Biochemist: The target is a Tox-REase-5 domain-containing protein from Neisseria weixii, and the binder is a 112-residue nanobody. What are we working from?

Target sequence: MSVADSSRDSIVPALVYNNPDSNGNHFVKFDGYEILPDGTVQLIDSKTQLPLWSETTQRSTALNLERVANAVKQNPNFKVMYEFPDETSRNDAFEFIRDSGFAKQIQTRVRE
Starting nanobody: EVQLVESGGGLVQAGGSLRLSCVASGIDIGGYPMAWYRQPPGNERDWVATIIGDDTHYADSVKGRFTVSRDNAKNTLYLQMNSLEPEDTATYYCWDQFHRIWGQGTLVTVSS

The two are predicted to dock like this:
Amino acid sequence: MSVADSSRDSIVPALVYNNPDSNGNHFVKFDGYEILPDGTVQLIDSKTQLPLWSETTQRSTALNLERVANAVKQNPNFKVMYEFPDETSRNDAFEFIRDSGFAKQIQTRVRE
Amino acid sequence: EVQLVESGGGLVQAGGSLRLSCVASGIDIGGYPMAWYRQPPGNERDWVATIIGDDTHYADSVKGRFTVSRDNAKNTLYLQMNSLEPEDTATYYCWDQFHRIWGQGTLVTVSS
């Protein structure tokens, strides 16, 4: 995990990646992290739902998922988990992530 | 070049204590997730503890007995091991998550 120093009261975990269409470092920031039983750092982003209610939001969401997936591919020793408040929002997100081609990079679960 | 050198291993009686050190060069250890793993004789490496920023995390088998810490001024990661048990016998490795660098290991033997 490339950890950028947090400007607030805690370190905000982030993945650094290269974007071939732009200069400089690019970051994907997460709400938190957890350590899995084998020691793997799993980055956590807590969402209410993915924005999927219009063609415009679906396109924007797919571009953001692609950005996150590229960051995961460039940082293969980390995992990414999106959390949702209920099974409906999680399943809608899972189907869209899968259909967009990013199910290997971005996992989903219901927040407990 | 990034190097991690562990020390402090040895033979100890069950119930005893040891402190392991991992001296880093080529990086500032305060900027990266650092971890301890151990490999019991004839077995795979198991995760022991991770430190990210000021947050510490432990495998269930060592929680309450082991403490990971670091001294940024000495660029050194520590593992304080208390209440040692024969099953803690292993070669202990320092791990730099970001650079994916292992140390050479230091052997801890806990006699019954």

Structural biologist: Structures and outcomes here are all computed, and no experiment stands behind them. Residues are numbered straight along each chain, not by an antibody scheme. In the model, the nanobody sits against target strands around Tyr33 to Val41 and loops that include Asn77 and Phe78. Its CDR2 residues Ile52, Asp55 and His57 meet the target's Tyr33. Framework Tyr37 hydrogen-bonds to the backbone of the target's Asp38, while framework Trp47 rests on Ile35, Asp38 and Gly39. In CDR3, Gln97 and Arg100 lie at Asn77, and Phe98 reaches Met1 and Ser2. This design is our first reference.

Biochemist: Take the double mutant G31S plus H57M. Binder Gly31, in CDR1, only grazes the target's Val3. His57, in CDR2, hydrogen-bonds to Tyr33 and packs against Tyr33 and Ile35. What happens?

Structural biologist: The pair is predicted to weaken binding greatly, so the reference stays. The model finds no dependable placement for the mutant, leaving no new contacts to read. Methionine cannot replace histidine's hydrogen bond, which may contribute, but the two edits are not separated.

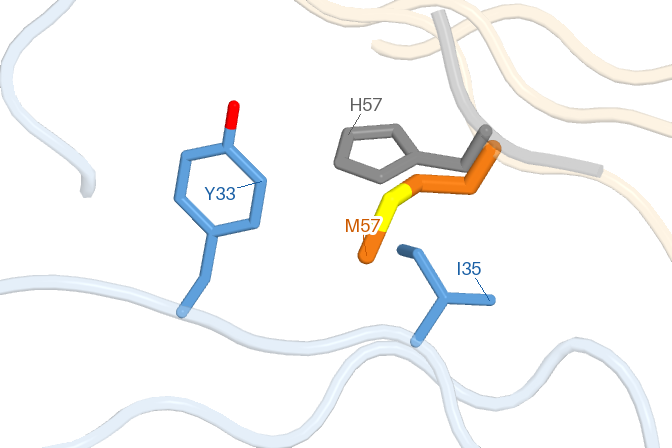
Close-up of H57M with the target's Tyr33 and Ile35; the old side chain is gray, the new one orange and the target blue. Only one of the repeated predictions is pictured each time, with dashes for its possible hydrogen bonds; the description keeps to bonds found in a majority of the models.

Biochemist: Now G31N alone, at that same glycine grazing the target's Val3.

Structural biologist: Predicted affinity is essentially unchanged, and the reference is kept. Asn31 lightly touches the target's Ser2 instead. The likely reason is that this position sits at the rim, where a small polar side chain has little to gain or lose.

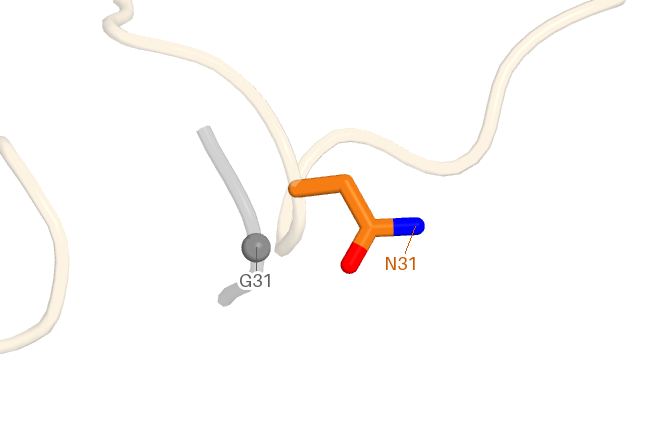
Close-up of G31N, with no target residue near enough to be drawn.

Biochemist: Next, H57I alone. It replaces the CDR2 histidine that bonds to the target's Tyr33 and lies over Ile35.

Structural biologist: This mutant is predicted to bind far more weakly, and it is dropped. Again the model gives no trustworthy pose. Isoleucine is greasy enough for Ile35 but cannot hydrogen-bond to Tyr33, which probably matters here.

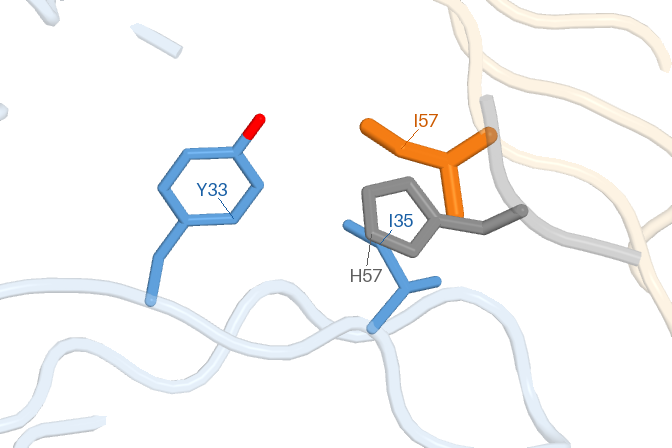
Close-up of H57I with the target's Tyr33 and Ile35.

Biochemist: Two CDR3 edits together: Q97P and R100N. Gln97 hydrogen-bonds to the target's Asn77 through its own backbone, bonds to Asn77's backbone through its side chain, and packs on Phe78. Arg100 packs on Asn77.

Structural biologist: The double mutant is expected to enhance affinity, and it becomes the reference. Pro97 keeps its backbone hydrogen bond to Asn77 and its packing on Phe78, but the side-chain bond is gone. Asn100 makes only slight contact with Asn77, and binder Pro33 now packs on Phe78. Proline's rigidity may steady the loop, though the pair cannot be split into separate contributions.

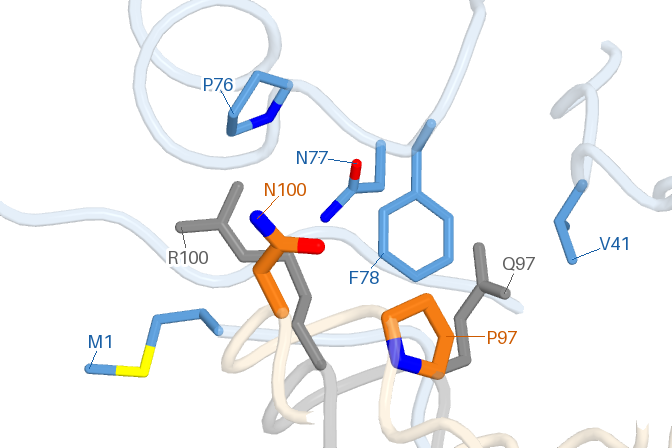
Close-up of Q97P and R100N with the target's Met1, Val41, Pro76, Asn77 and Phe78.

Biochemist: On that new reference, I52S comes with F98I. Ile52, in CDR2, packs on the target's Tyr33 and Val41; Phe98, in CDR3, packs on Met1.

Structural biologist: The complex is predicted to be strongly destabilized, and the reference stands. No reliable pose emerges. Both edits trim side chains that pack on the target, so lost hydrophobic contact is a fair guess, but either edit could be to blame.

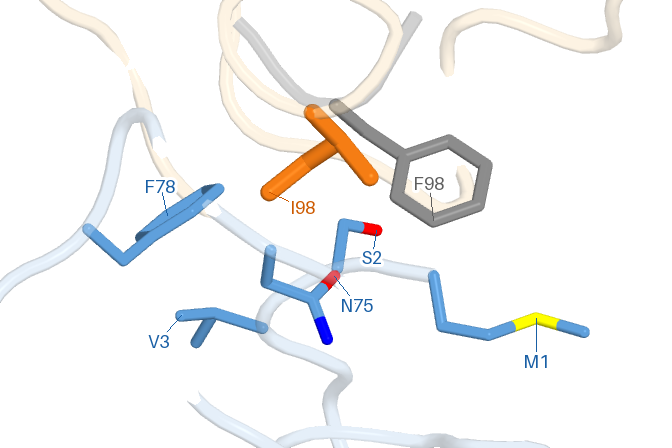
Close-up of F98I, laid onto the earlier design's pose, with the target's Met1, Ser2, Val3, Asn75 and Phe78.

Biochemist: Then Y32N with P97R. Tyr32, in CDR1, brushes the target's Val3. Pro97 holds Asn77 through its backbone and packs on Phe78.

Structural biologist: A large loss of binding is predicted, so neither edit is carried forward. Asn32 brushes Ser2. Arg97 keeps the backbone bond to Asn77, adds side-chain bonds to the backbones of Gly39 and Asn77, and packs on Val41 and Phe78. On paper that is more contact, so the contacts don't explain the drop.

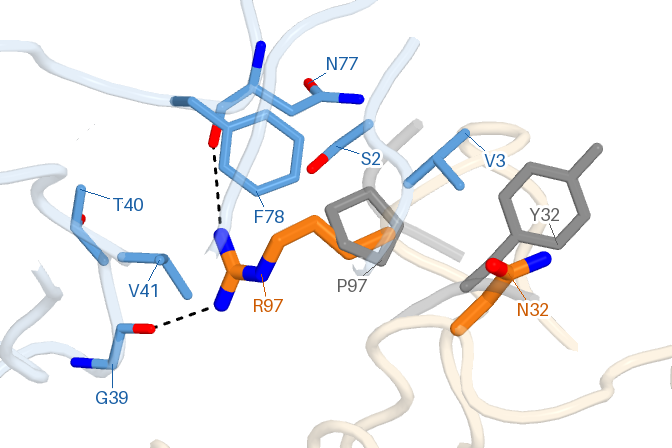
Close-up of P97R and Y32N with the target's Ser2, Val3, Gly39, Thr40, Val41, Asn77 and Phe78.

Biochemist: Consider G31V with P97E. Gly31 lies lightly against the target's Ser2 and Val3, and Pro97 has the contacts you just described for the reference.

Structural biologist: The mutant is predicted to bind more weakly, and the reference is retained. Val31 makes the same light contacts. Glu97 keeps the backbone bond to Asn77 and packs on Phe78 and also Val41. Once more the contact list gives no clear reason, and the two edits stay entangled.

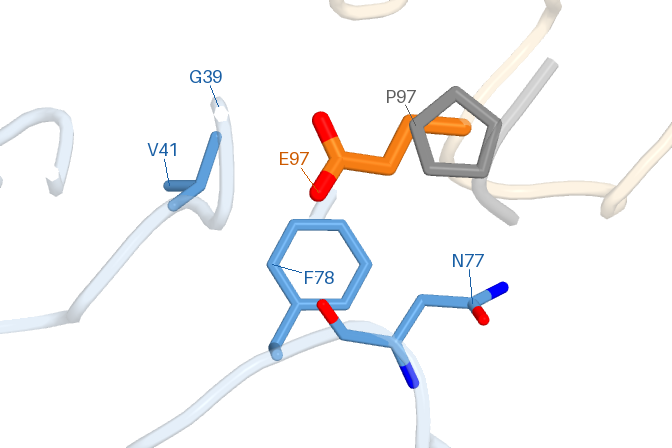
Close-up of P97E with the target's Gly39, Val41, Asn77 and Phe78.

Biochemist: H57V puts a smaller, branched side chain where His57 bonds to the target's Tyr33 and packs on Tyr33 and Ile35.

Structural biologist: Binding is predicted to weaken severely, and the edit is discarded. The model cannot place this mutant with confidence. Like isoleucine, valine offers no hydrogen bond to Tyr33, a plausible cause.

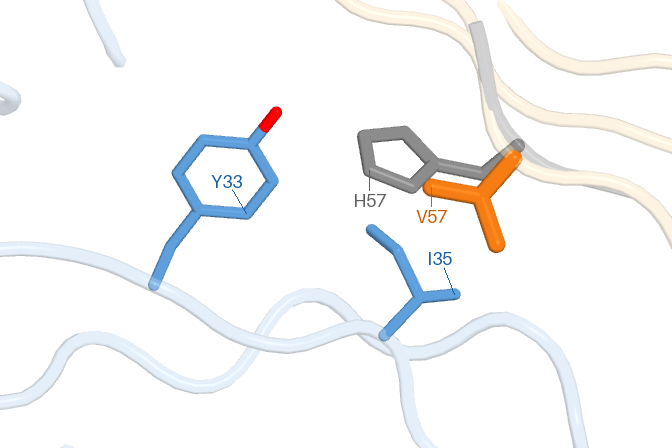
Close-up of H57V, laid onto the earlier design's pose, with the target's Tyr33 and Ile35.

Biochemist: W95T and N100G both fall in CDR3. Trp95 packs on the target's Asn77, and Asn100 makes light contact with the same residue.

Structural biologist: Together they are expected to reduce affinity, leaving the reference in place. Thr95 has no steady contact with the target, while Gly100 still grazes Asn77. Threonine's smaller size probably costs the packing, but N100G could share the blame.

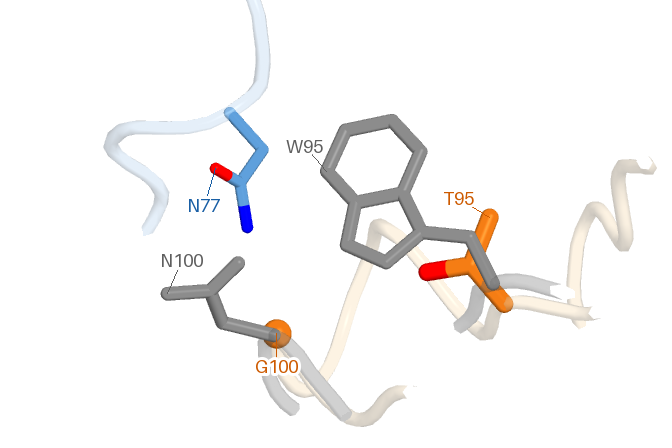
Close-up of N100G and W95T with the target's Asn77.

Biochemist: What of D55Y combined with N100L? Asp55, in CDR2, hydrogen-bonds to the target's Tyr33; Asn100 sits lightly by Asn77.

Structural biologist: The predicted complex is much less stable, and the reference does not change. There is no pose firm enough to interpret. Both edits remove a polar side chain beside a polar target residue, which may hurt, but this mutant cannot say which matters more.

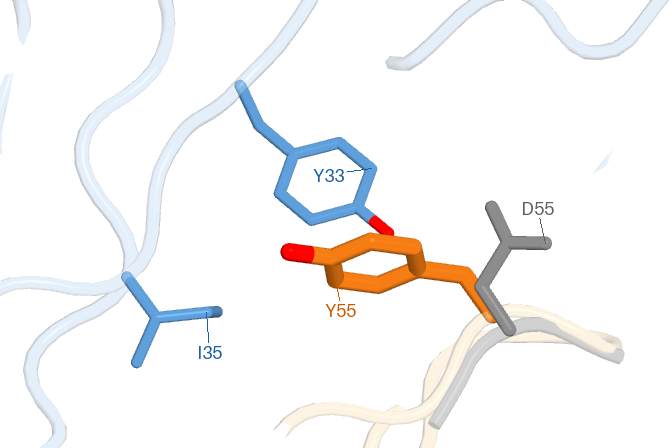
Close-up of D55Y, laid onto the earlier design's pose, with the target's Tyr33 and Ile35.

Biochemist: H57M returns, this time with F98Y. His57 has its bond to the target's Tyr33 and its packing on Tyr33 and Ile35; Phe98 packs on Met1.

Structural biologist: Weaker binding is predicted, and the reference holds. The nanobody shifts on the target. Met57 packs only on Ile35, and Tyr98 bonds to the backbone of Ala14 and packs on Leu15 and Phe78. Binder Ile52 loses its packing on Val41. The missing histidine bond to Tyr33 may contribute, though F98Y could too.

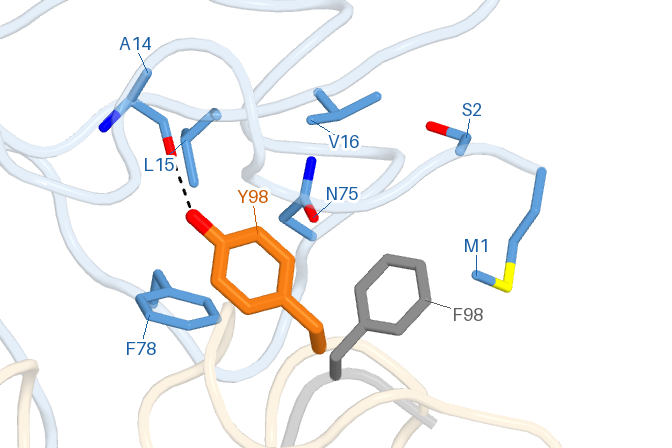
Close-up of F98Y with the target's Met1, Ser2, Ala14, Leu15, Val16, Asn75 and Phe78.

Biochemist: Y32R, on its own, swaps an aromatic ring for a positive charge where Tyr32 lightly touches the target's Val3.

Structural biologist: No real change in affinity is predicted, so the reference remains. Arg32 grazes Ser2 instead. With so little contact before or after, the position probably has little influence in this pose.

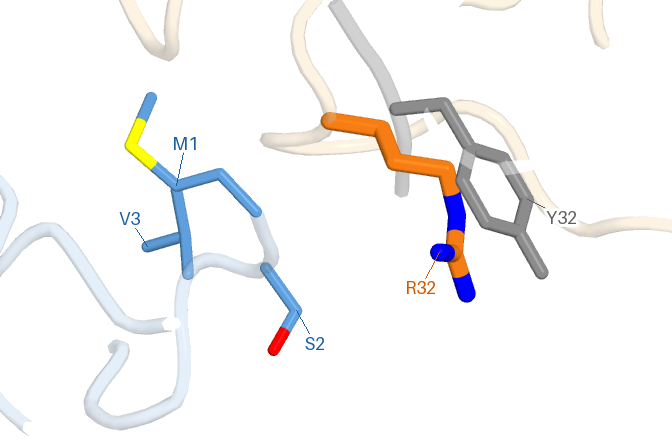
Close-up of Y32R with the target's Met1, Ser2 and Val3.

Biochemist: I52Y enlarges the CDR2 side chain that packs on the target's Tyr33 and Val41.

Structural biologist: The mutant is predicted to bind about as tightly as the reference, which is kept. Tyr52 still packs on Tyr33 but no longer on Val41. An aromatic ring can still cover Tyr33, which may offset that loss.

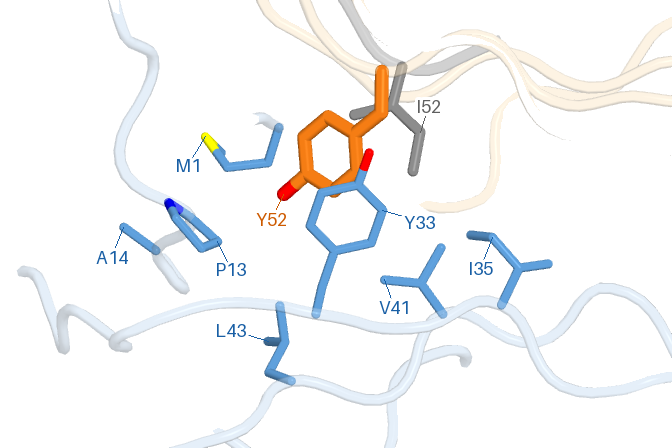
Close-up of I52Y with the target's Met1, Pro13, Ala14, Tyr33, Ile35, Val41 and Leu43.

Biochemist: N100L now stands alone. Asn100 makes slight contact with the target's Asn77.

Structural biologist: Affinity is expected to fall sharply, and the edit is rejected. No believable pose results. Leucine is greasy and cannot hydrogen-bond, a likely mismatch for polar Asn77. The edit alone is damaging enough to account for the D55Y and N100L result, so D55Y remains unjudged.

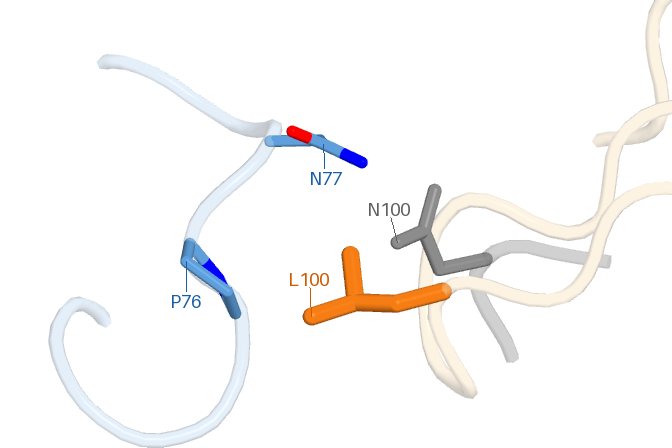
Close-up of N100L with the target's Pro76 and Asn77.

Biochemist: Pair G31N with N100D. Gly31 skims the target's Ser2 and Val3, and Asn100 skims Asn77.

Structural biologist: This pair is predicted to strengthen binding, and both edits enter the reference. Asp100 now hydrogen-bonds to Asn77, while Asn31 only brushes Ala4 and Ile11. The new bond is the likelier source, since G31N alone made no difference on the starting design, but N100D is not tested by itself.

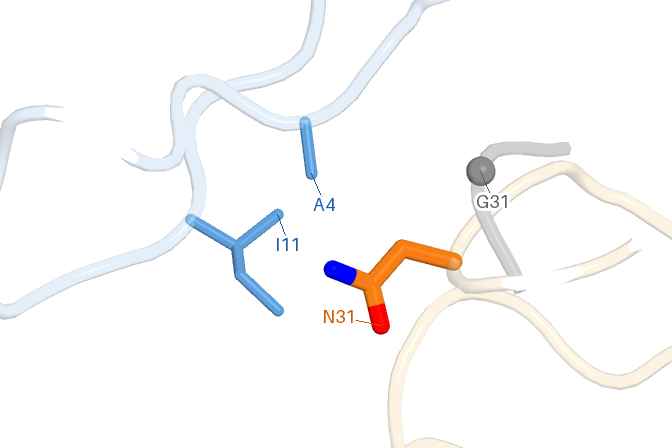
Close-up of G31N, with the old binder laid onto the new pose and the target's Ala4 and Ile11.

Biochemist: On the updated reference, Y32R is joined by P97G. Tyr32 lightly touches the target's Ser2 and Val3. Pro97 has its backbone bond to Asn77 and packs on Phe78.

Structural biologist: The double mutant is predicted to destabilize the complex, and the reference is unchanged. Gly97 loses the backbone bond and merely skims Asn77 and Phe78; Arg32 skims Met1 and Val3. Binder Tyr37 also loses its bond to Asp38's backbone. Glycine's flexibility may loosen the loop. Y32R was neutral alone on the earlier reference, which points toward P97G without proving it.

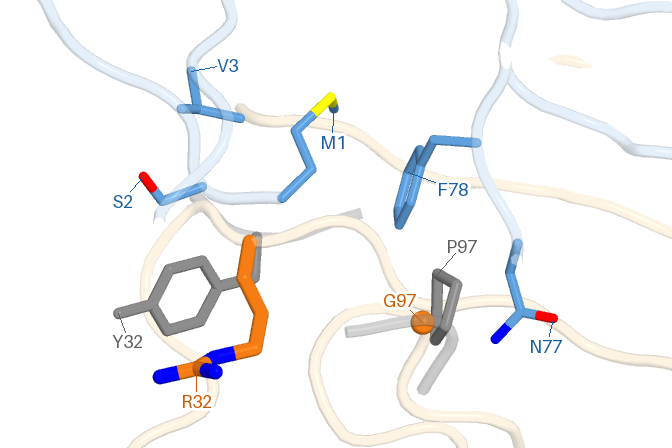
Close-up of P97G and Y32R with the target's Met1, Ser2, Val3, Asn77 and Phe78.

Biochemist: F98N trades a large aromatic side chain for a small polar one. In this reference, Phe98 packs on the target's Val16.

Structural biologist: Tighter binding is predicted, and F98N joins the reference. Asn98 hydrogen-bonds to the backbone of Met1 and packs on Met1 and Phe78, and binder Tyr32 now packs on Ser2. The polar side chain's ability to bond with exposed backbone probably helps. As a single edit, it earns the gain itself.

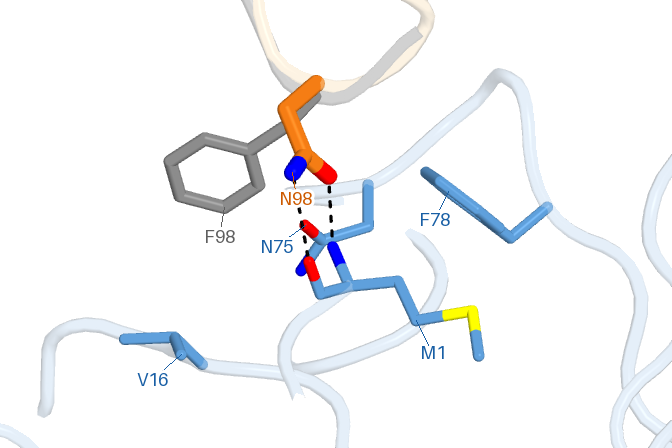
Close-up of F98N with the target's Met1, Val16, Asn75 and Phe78.

Biochemist: W95Y keeps an aromatic ring in CDR3, where Trp95 packs on the target's Asn77.

Structural biologist: Predicted binding stays level, so the reference is not replaced. Tyr95 touches Asn77 only lightly, and Asp100 packs on Asn77 rather than hydrogen-bonding to it. The retained aromatic ring may be enough to support this region.

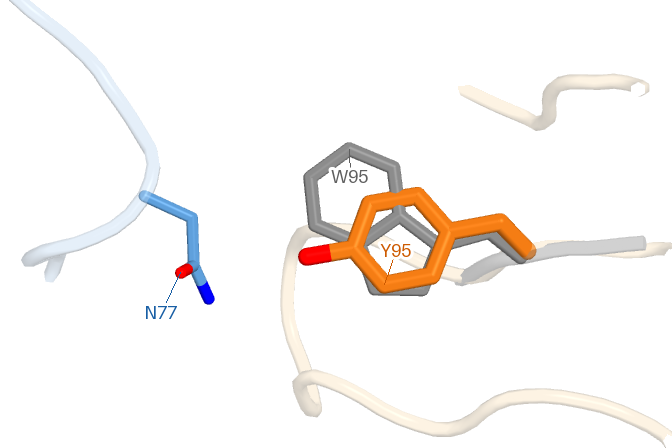
Close-up of W95Y with the target's Asn77.

Biochemist: And W95G, which removes that side chain from its place against the target's Asn77?

Structural biologist: Binding is predicted to be far weaker, and the reference survives. Gly95 has no steady target contact, and the pose shifts. Asn98 gains bonds and packing at Val41 and Asn77, but Pro33 leaves Phe78, Ile52 leaves Val41, and Pro97 loses its backbone bond to Asn77. The missing bulk of tryptophan is the probable cause.

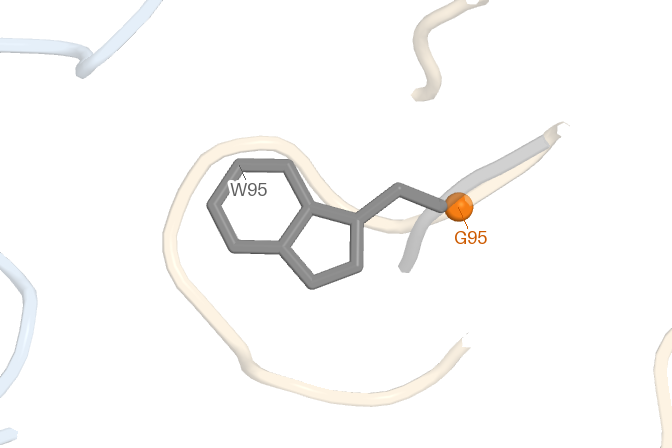
Close-up of W95G, with the old binder laid onto the new pose and no target residue near enough to be drawn.

Biochemist: Which design stands at the end?

Structural biologist: The reference carrying G31N, Q97P, F98N and R100D, the last reached through asparagine. It is predicted to bind far more tightly than the starting design.

Final nanobody: EVQLVESGGGLVQAGGSLRLSCVASGIDIGNYPMAWYRQPPGNERDWVATIIGDDTHYADSVKGRFTVSRDNAKNTLYLQMNSLEPEDTATYYCWDPNHDIWGQGTLVTVSS

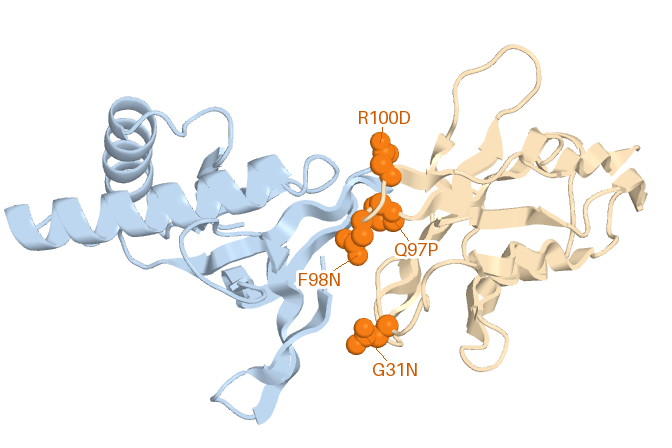
The whole final complex, target pale blue and binder pale orange, with the side chains that differ from the start as orange spheres.

Biochemist: What does this target want from a binder?

Structural biologist: At binder position 57, facing the target's Tyr33 and Ile35, the predictions favor histidine, which both bonds and packs. Isoleucine and valine each fail alone, and methionine does poorly in both pairings. Position 52 accepts isoleucine or tyrosine over Tyr33; serine is doubtful, having been tried only alongside F98I.

Around the target's Asn77 and Phe78, the predictions favor an aromatic residue at 95, with glycine to be avoided. They favor proline at 97, although arginine, glutamate and glycine were each tried only with a second edit. At 100 they favor a small polar residue, aspartate above all, and warn against leucine. At 98, asparagine suits Met1 and Phe78 better than phenylalanine does.

Positions 31 and 32 look forgiving, as G31N and Y32R alone change little. Tyr37 and Trp47 hold the strand around Asp38 and were never varied, so keeping them is the cautious choice. The contact lists also carry a warning: at position 97, arginine gained contacts and the prediction still fell, so more contacts need not mean a better binder.